# Side-chain edits in a minibinder against phosphonate C-P lyase

The target was phosphonate C-P lyase from Bacillales.

Target sequence: MRRALRTKILIEVGHQEAIEMADEVMDKYEVHEILAPRQGLVMVKMRESAKNSLFYIGEVLITETKVKLGDSFGVGMLMEDNNELSKALAVIDAAYKENLPETKKWQETLNMLEQKLNNKIKEIKCSIERTKVNFETMNS

Starting binder sequence: GLEFVLFPSKEKVELKVLDDDEDELIYFAVDLNSGKVKVEVKKELSKESIKEILEELSSLAKKYKESGDKMMYRAIFSMLRALERKFSQ

Predicted structure:
Amino acid sequence: MRRALRTKILIEVGHQEAIEMADEVMDKYEVHEILAPRQGLVMVKMRESAKNSLFYIGEVLITETKVKLGDSFGVGMLMEDNNELSKALAVIDAAYKENLPETKKWQETLNMLEQKLNNKIKEIKCSIERTKVNFETMNS
Amino acid sequence: GLEFVLFPSKEKVELKVLDDDEDELIYFAVDLNSGKVKVEVKKELSKESIKEILEELSSLAKKYKESGDKMMYRAIFSMLRALERKFSQ
Repeated sequence: MRRALRTKILIEVGHQEAIEMADEVMDKYEVHEILAPRQGLVMVKMRESAKNSLFYIGEVLITETKVKLGDSFGVGMLMEDNNELSKALAVIDAAYKENLPETKKWQETLNMLEQKLNNKIKEIKCSIERTKVNFETMNS
Repeated sequence: GLEFVLFPSKEKVELKVLDDDEDELIYFAVDLNSGKVKVEVKKELSKESIKEILEELSSLAKKYKESGDKMMYRAIFSMLRALERKFSQ
């Protein structure tokens, strides 16, 4: 499973599981906070098609943590103010980079969470399509 | 496309540039007291990525200049100049 997909699954549907995975690692291994959880700003932009120029529409708050585990660094970043989850994601990232045995057993949990995410997306899609049909019927 | 993340603080302004996998491509830090600029290239940059980063830094500098944020303007402009020096030629 790719790092980006793993992170998305944990952020979208796996907060508790991420915290439990990180706790398991911190209970067994020495984890060092290189960068304590901190807030930053993602710059949100659009490219204006007529002039092909950048247009800034806003800034999104993020939380970032960096840890060291063995010889590896892990980074946890998400688009919300959540220090605990940011740290958990950093610890998980480092655990995968160190190829810890715990990461192998986590794969089953991540597969189940991926199915949960896919079902959640499917439900949202069905709700959107139902709303679209209702608007078209009412405008007649 | 590239994601640009700012970390302003009292002592420094940091900027991370991330790829589609959220891996760091390049990092900037400007010390607000000394004006010293640190540039760390984390992954090989394509000509296209360098062009995109230069465009973004120019646009951010313009944004802060127009809003009157002199601190952020000077920090972003310093990053732009440092990047130009690093990839000049």

All structures and changes in binding were computed predictions, not measurements.

(1) D21Y replaced a binder loop aspartate that formed a salt bridge with target Arg2. Predicted binding stayed about level, and the starting design remained the running best. Tyr21 only grazed target Arg2 and Ala4, suggesting that the bridge had contributed little.

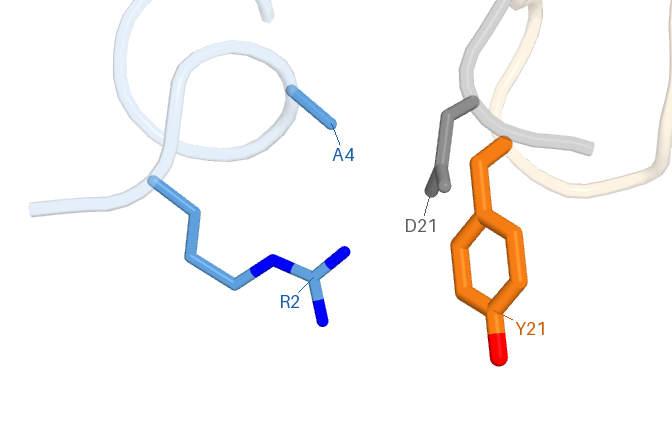
D21Y beside target Arg2 and Ala4, with the old side chain gray, the new one orange and target residues blue. Here and below, any dashes link polar atoms that lie close in one sampled model; the text goes by what most predictions agree on, which may be fewer bonds.

(2) K16Y/L60F changed the binder's second-strand Lys16, which paired with target Glu64 near Arg38, and first-helix Leu60, which rested on target Met43 and Tyr56. Binding was expected to decrease sharply relative to the running best. No reliable binding position emerged. A lost salt bridge or crowding by either ring could have been responsible.

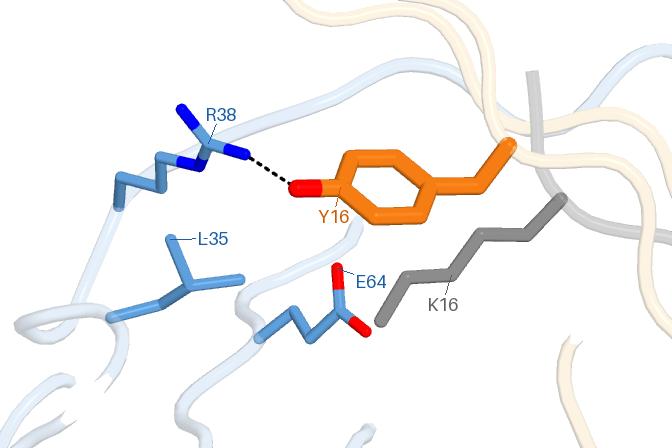
K16Y with target Leu35, Arg38 and Glu64.

(3) L2I altered a binder loop residue whose backbone hydrogen-bonded to target Lys45. Predicted affinity rose, and the variant became the running best. The bond persisted, while binder Phe4 gained contact with target Tyr56 and binder Ser59 bonded to the backbone of target Leu54. Isoleucine's β-branching may have favored an extended chain leading into the first strand.

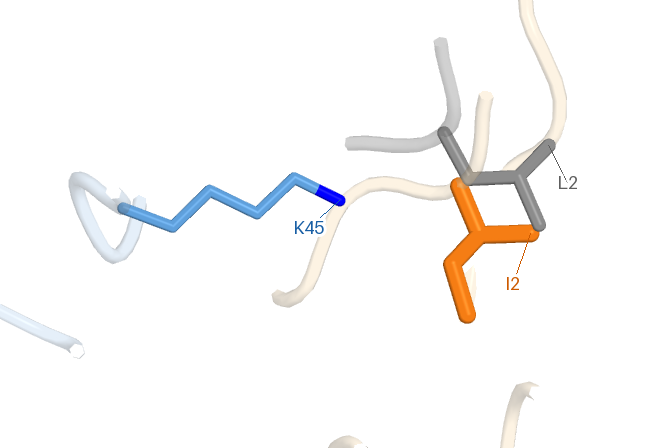
L2I with target Lys45.

(4) E3M/V5I changed two first-strand binder residues that touched target Val42, with Val5 also meeting target Ile62. The prediction, in short, was little change, and neither edit was kept. Ile5 additionally reached target Met77, but binder Leu18 lost that contact, so packing may simply have been redistributed.

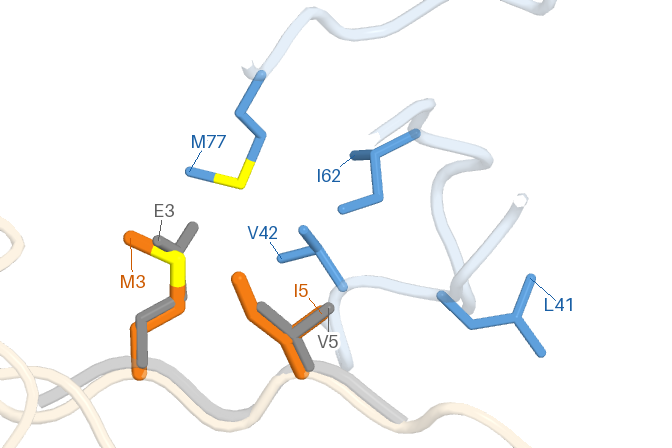
E3M/V5I with target Leu41, Val42, Ile62 and Met77.

(5) F7L removed a first-strand binder ring that lay against target Arg38, Gln39, Gly40, Ile62 and Glu64. With this edit, predicted binding went down steeply. The binder could not be placed with confidence, probably because leucine, although hydrophobic, lacked the broad, flat face needed to cover this patch.

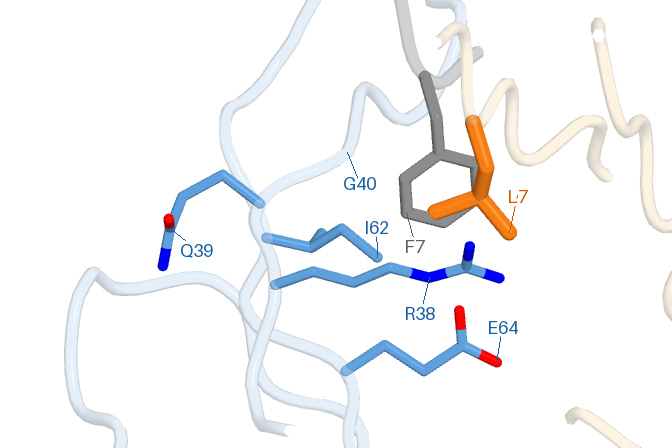
F7L with target Arg38, Gln39, Gly40, Ile62 and Glu64.

(6) I2L/E14K reverted binder Ile2, whose backbone bonded to target Lys45, and reversed the charge of second-strand Glu14, which paired with target Arg38. Binding was expected to decrease greatly. No dependable complex was obtained. Since the starting design had tolerated Leu2, repulsion between binder Lys14 and target Arg38 was the likelier main cause.

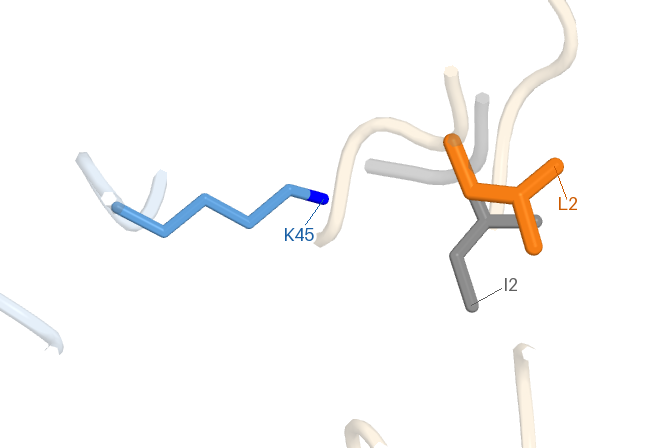
I2L with target Lys45.

(7) L6R replaced a first-strand binder leucine that shared a backbone hydrogen bond with target Leu41 and leaned on target Met43. Modelled affinity sank far below the running best. The binding position became uncertain, plausibly because a charged side chain was costly to bury against methionine where the strands paired.

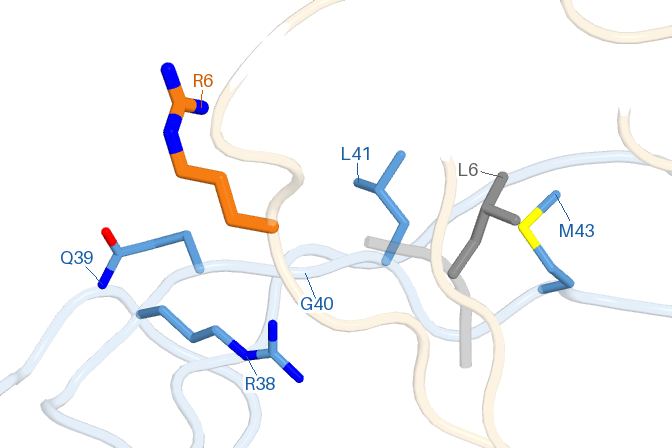
L6R laid onto the earlier design's pose, with target Arg38, Gln39, Gly40, Leu41 and Met43.

(8) E56K changed a first-helix binder glutamate that formed a salt bridge with target Lys45, hydrogen-bonded to target Tyr56 and touched target Leu54. In brief, much worse binding was predicted. No credible arrangement remained, and repulsion between the new lysine and target Lys45 was a reasonable explanation.

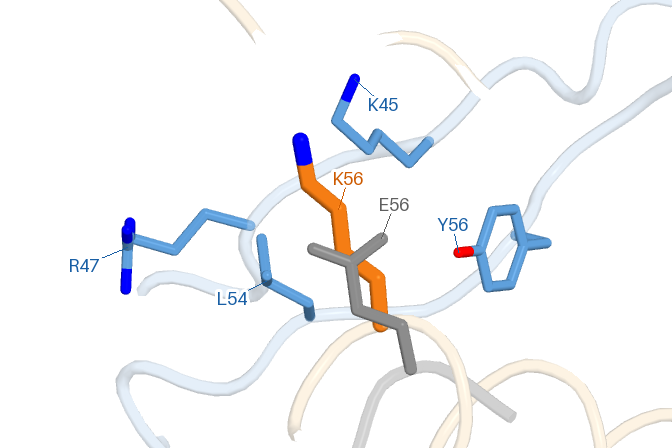
E56K with target Lys45, Arg47, Leu54 and Tyr56.

(9) I2V/F4R/D21I/E56Q changed four binder residues. Their target partners had been Lys45 for Ile2, Met43 and Tyr56 for Phe4, Arg3 for Asp21, and Lys45, Leu54 and Tyr56 for Glu56. Computed binding fell heavily. There was no trustworthy complex to inspect. Arginine may have suited the hydrophobic site of Phe4 poorly, but the effects could not be separated.

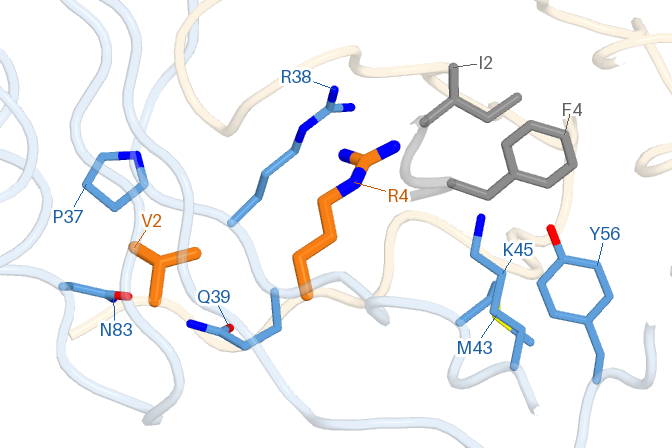
I2V/F4R laid onto the earlier design's pose, with target residues including Met43, Lys45 and Tyr56.

(10) F7W/L60M enlarged binder Phe7, which covered target Arg38 to Gly40, Ile62 and Glu64, and replaced binder Leu60, which touched target Met43 and Tyr56. Binding was expected to drop far below the running best. The binder had no well-defined placement. The indole may have been too large, although the more flexible methionine could also have contributed.

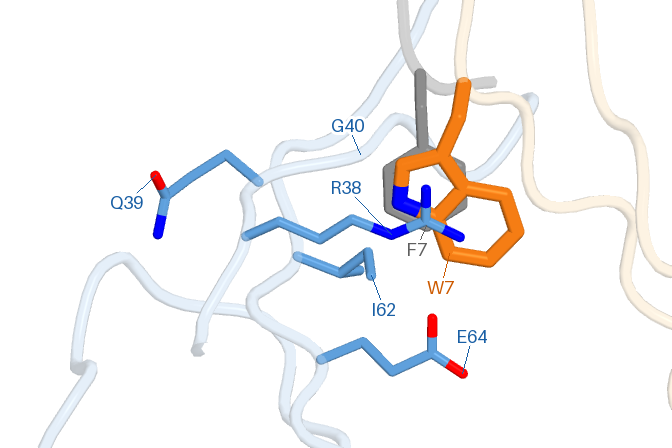
F7W with target Arg38, Gln39, Gly40, Ile62 and Glu64.

(11) F4L changed a first-strand binder residue that paired with the backbone of target Met43 and lay against both it and target Tyr56. Predicted affinity rose above the running best, and the edit was carried forward. Leu4 kept the same contacts, so these did not explain the gain; the smaller side chain may have fitted more easily.

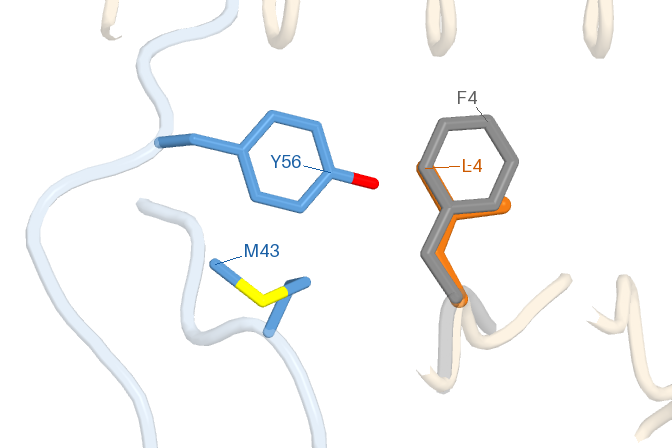
F4L with target Met43 and Tyr56.

(12) S59Y/L60V altered neighbors on the binder's first helix. Ser59 had bonded to the backbone of target Leu54 and touched target Tyr56, while Leu60 met target Met43 and Tyr56. The forecast was worse binding. Tyr59 and Val60 retained the packing partners, but the hydrogen bond disappeared and binder Leu4 lost contact with target Tyr56. Excess bulk at 59, or a shorter residue less suited to a helix at 60, may have disturbed the fit.

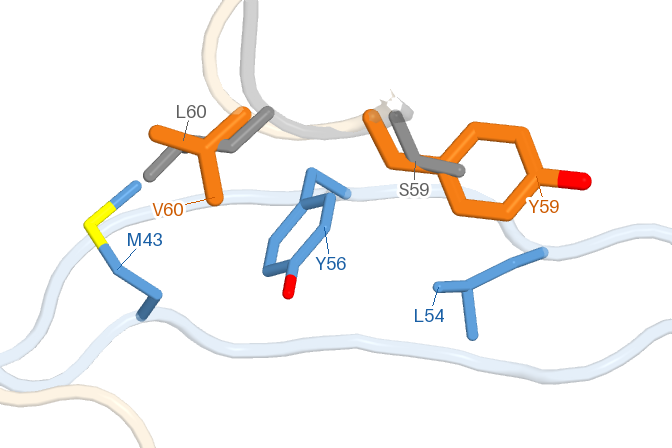
S59Y/L60V with target Met43, Leu54 and Tyr56.

(13) K12S shortened a second-strand binder lysine that had no persistent target contact. Predicted binding stayed essentially put, and the edit was not retained. Ser12 likewise found no lasting partner, consistent with a position outside the interface.

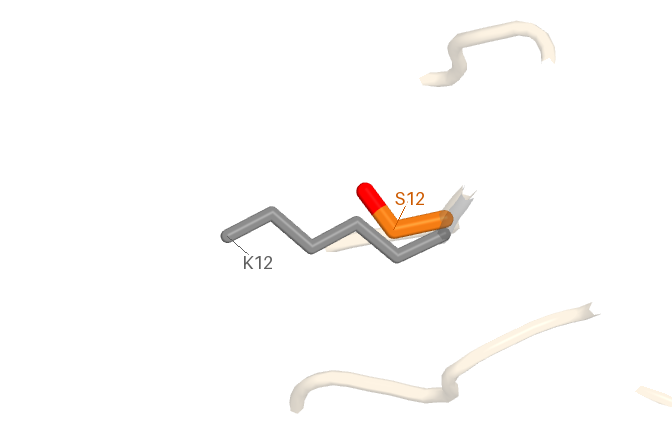
K12S, with no target residue near enough to be drawn.

(14) E56N/K63Y changed two first-helix binder residues: Glu56, which engaged target Lys45, Leu54 and Tyr56, and Lys63, which rested on target Tyr56. Binding was expected to increase, and the variant became the running best. Asn56 gave up the salt bridge but hydrogen-bonded to target Lys45 and Tyr56. Tyr63 spread across target Met43, Tyr56, Ile57 and Gly58, and binder Tyr64 bonded to target Glu59. Wider aromatic packing plausibly helped, although neither edit was tested alone.

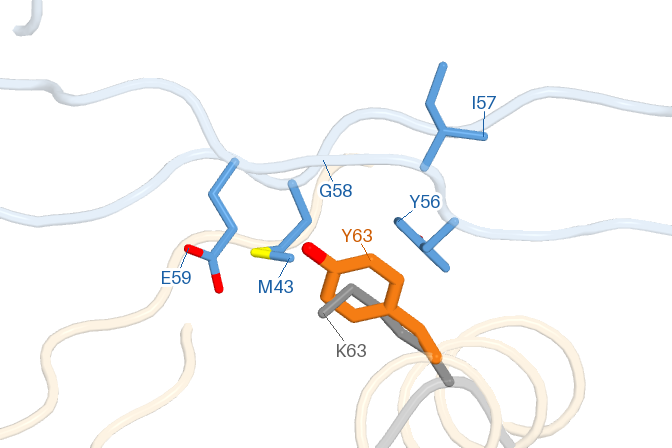
K63Y with target Met43, Tyr56, Ile57, Gly58 and Glu59.

(15) E22P/S59A/E66N/I76V changed binder loop residue Glu22, which touched target Met77, binder Ser59, which bonded to target Leu54, and two helical residues without lasting target contacts. Modelled affinity rose above the running best, and all four edits were kept. The Pro22 backbone bonded to target Arg3, with which binder Asp21 now formed a salt bridge. Ala59 lay against target Leu54 and Tyr56 without the hydrogen bond. A stiffer loop or a more stable helix might have contributed, but no single edit could be credited.

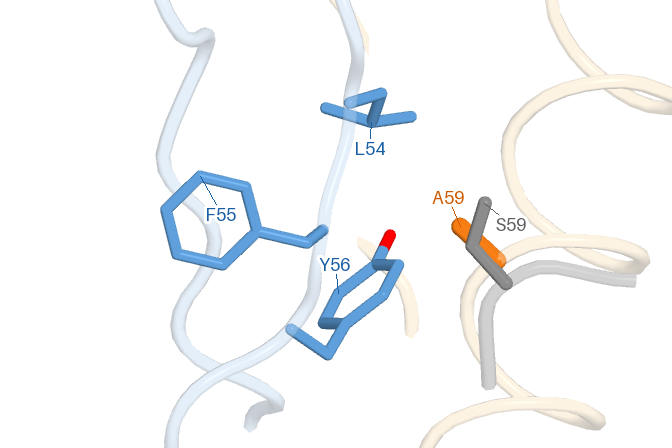
S59A with target Leu54, Phe55 and Tyr56.

(16) L4F/L18P/E55D/L60I changed binder Leu4 and Leu60, both against target Met43 and Tyr56, binder Leu18, against target Met77, and binder Glu55, which paired with target Arg47 and touched target Leu54. In short, far worse binding was predicted. The binder adopted a different pose, in which none of the four new residues held a steady contact. Proline may have disrupted the second strand, although its effect was not isolated.

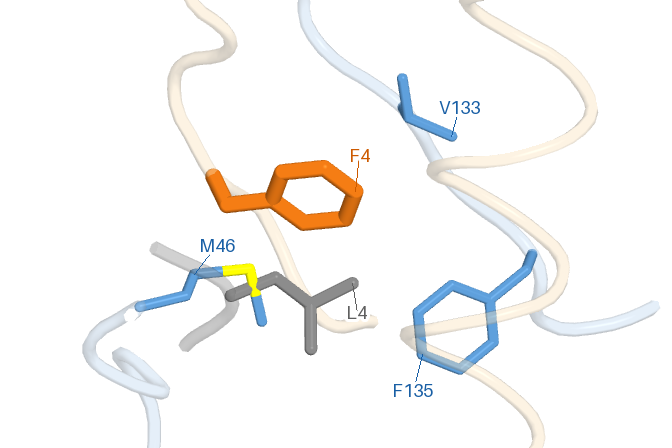
L4F, with the old binder laid onto the new pose, beside target Met46, Val133 and Phe135.

(17) F7Y added a hydroxyl to the binder ring lying on target Arg38, Gln39, Gly40, Ile62 and Glu64. Predicted binding went down, and Phe7 was retained. Tyr7 hydrogen-bonded to target Glu64 but no longer packed against it or target Ile62, suggesting that the polar bond did not repay the lost packing.

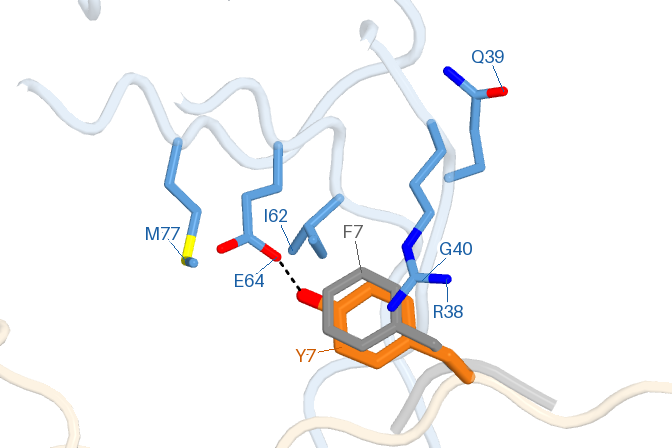
F7Y with target Arg38, Gln39, Gly40, Ile62, Glu64 and Met77.

The best design overall was variant 15, which carried L2I/F4L/E22P/E56N/S59A/K63Y/E66N/I76V. It was predicted to bind far better than the starting design, with a confidently modelled interface.

Final binder sequence: GIELVLFPSKEKVELKVLDDDPDELIYFAVDLNSGKVKVEVKKELSKESIKEILENLSALAKYYKNSGDKMMYRAVFSMLRALERKFSQ

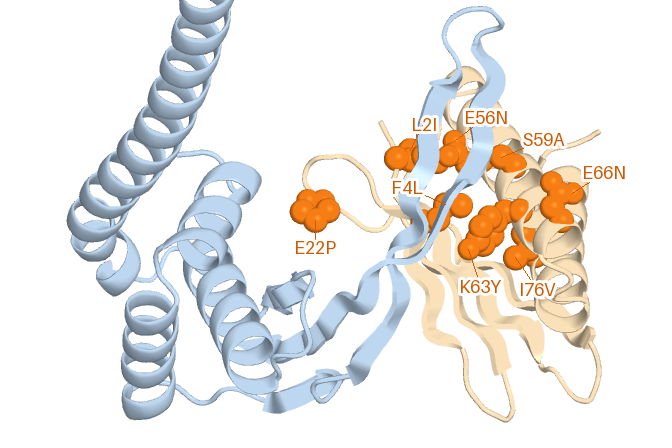
The final complex, with the target pale blue, the binder pale orange and side chains differing from the start as orange spheres.

Taken together, the predictions favored a binder strand paired through positions 4 and 6 with the backbone of target Met43 and Leu41. This segment did best with isoleucine at 2, leucine at 4 and 6, valine or isoleucine at 5, and phenylalanine at 7. Beside it, the preferred helix covered target Met43, Leu54 and Tyr56 with a small Ala59, an aliphatic Leu60 and an aromatic Tyr63, while a neutral hydrogen-bonding residue sufficed at binder position 56. These helix preferences came from combined edits and were therefore less certain.

Around this core, the favored design matched the target's charges: binder Glu14 faced target Arg38, binder Lys16 faced target Glu64, binder Glu55 faced target Arg47, and binder Asp21 and Asp23 faced target Arg3. The predictions argued against replacing binder Phe7, even with tyrosine, and against positive charge at binder positions 6 and 56. More tentatively, they disfavored positive charge at 4 and 14, proline at 18, bulk at 59 and substitutions for Leu60.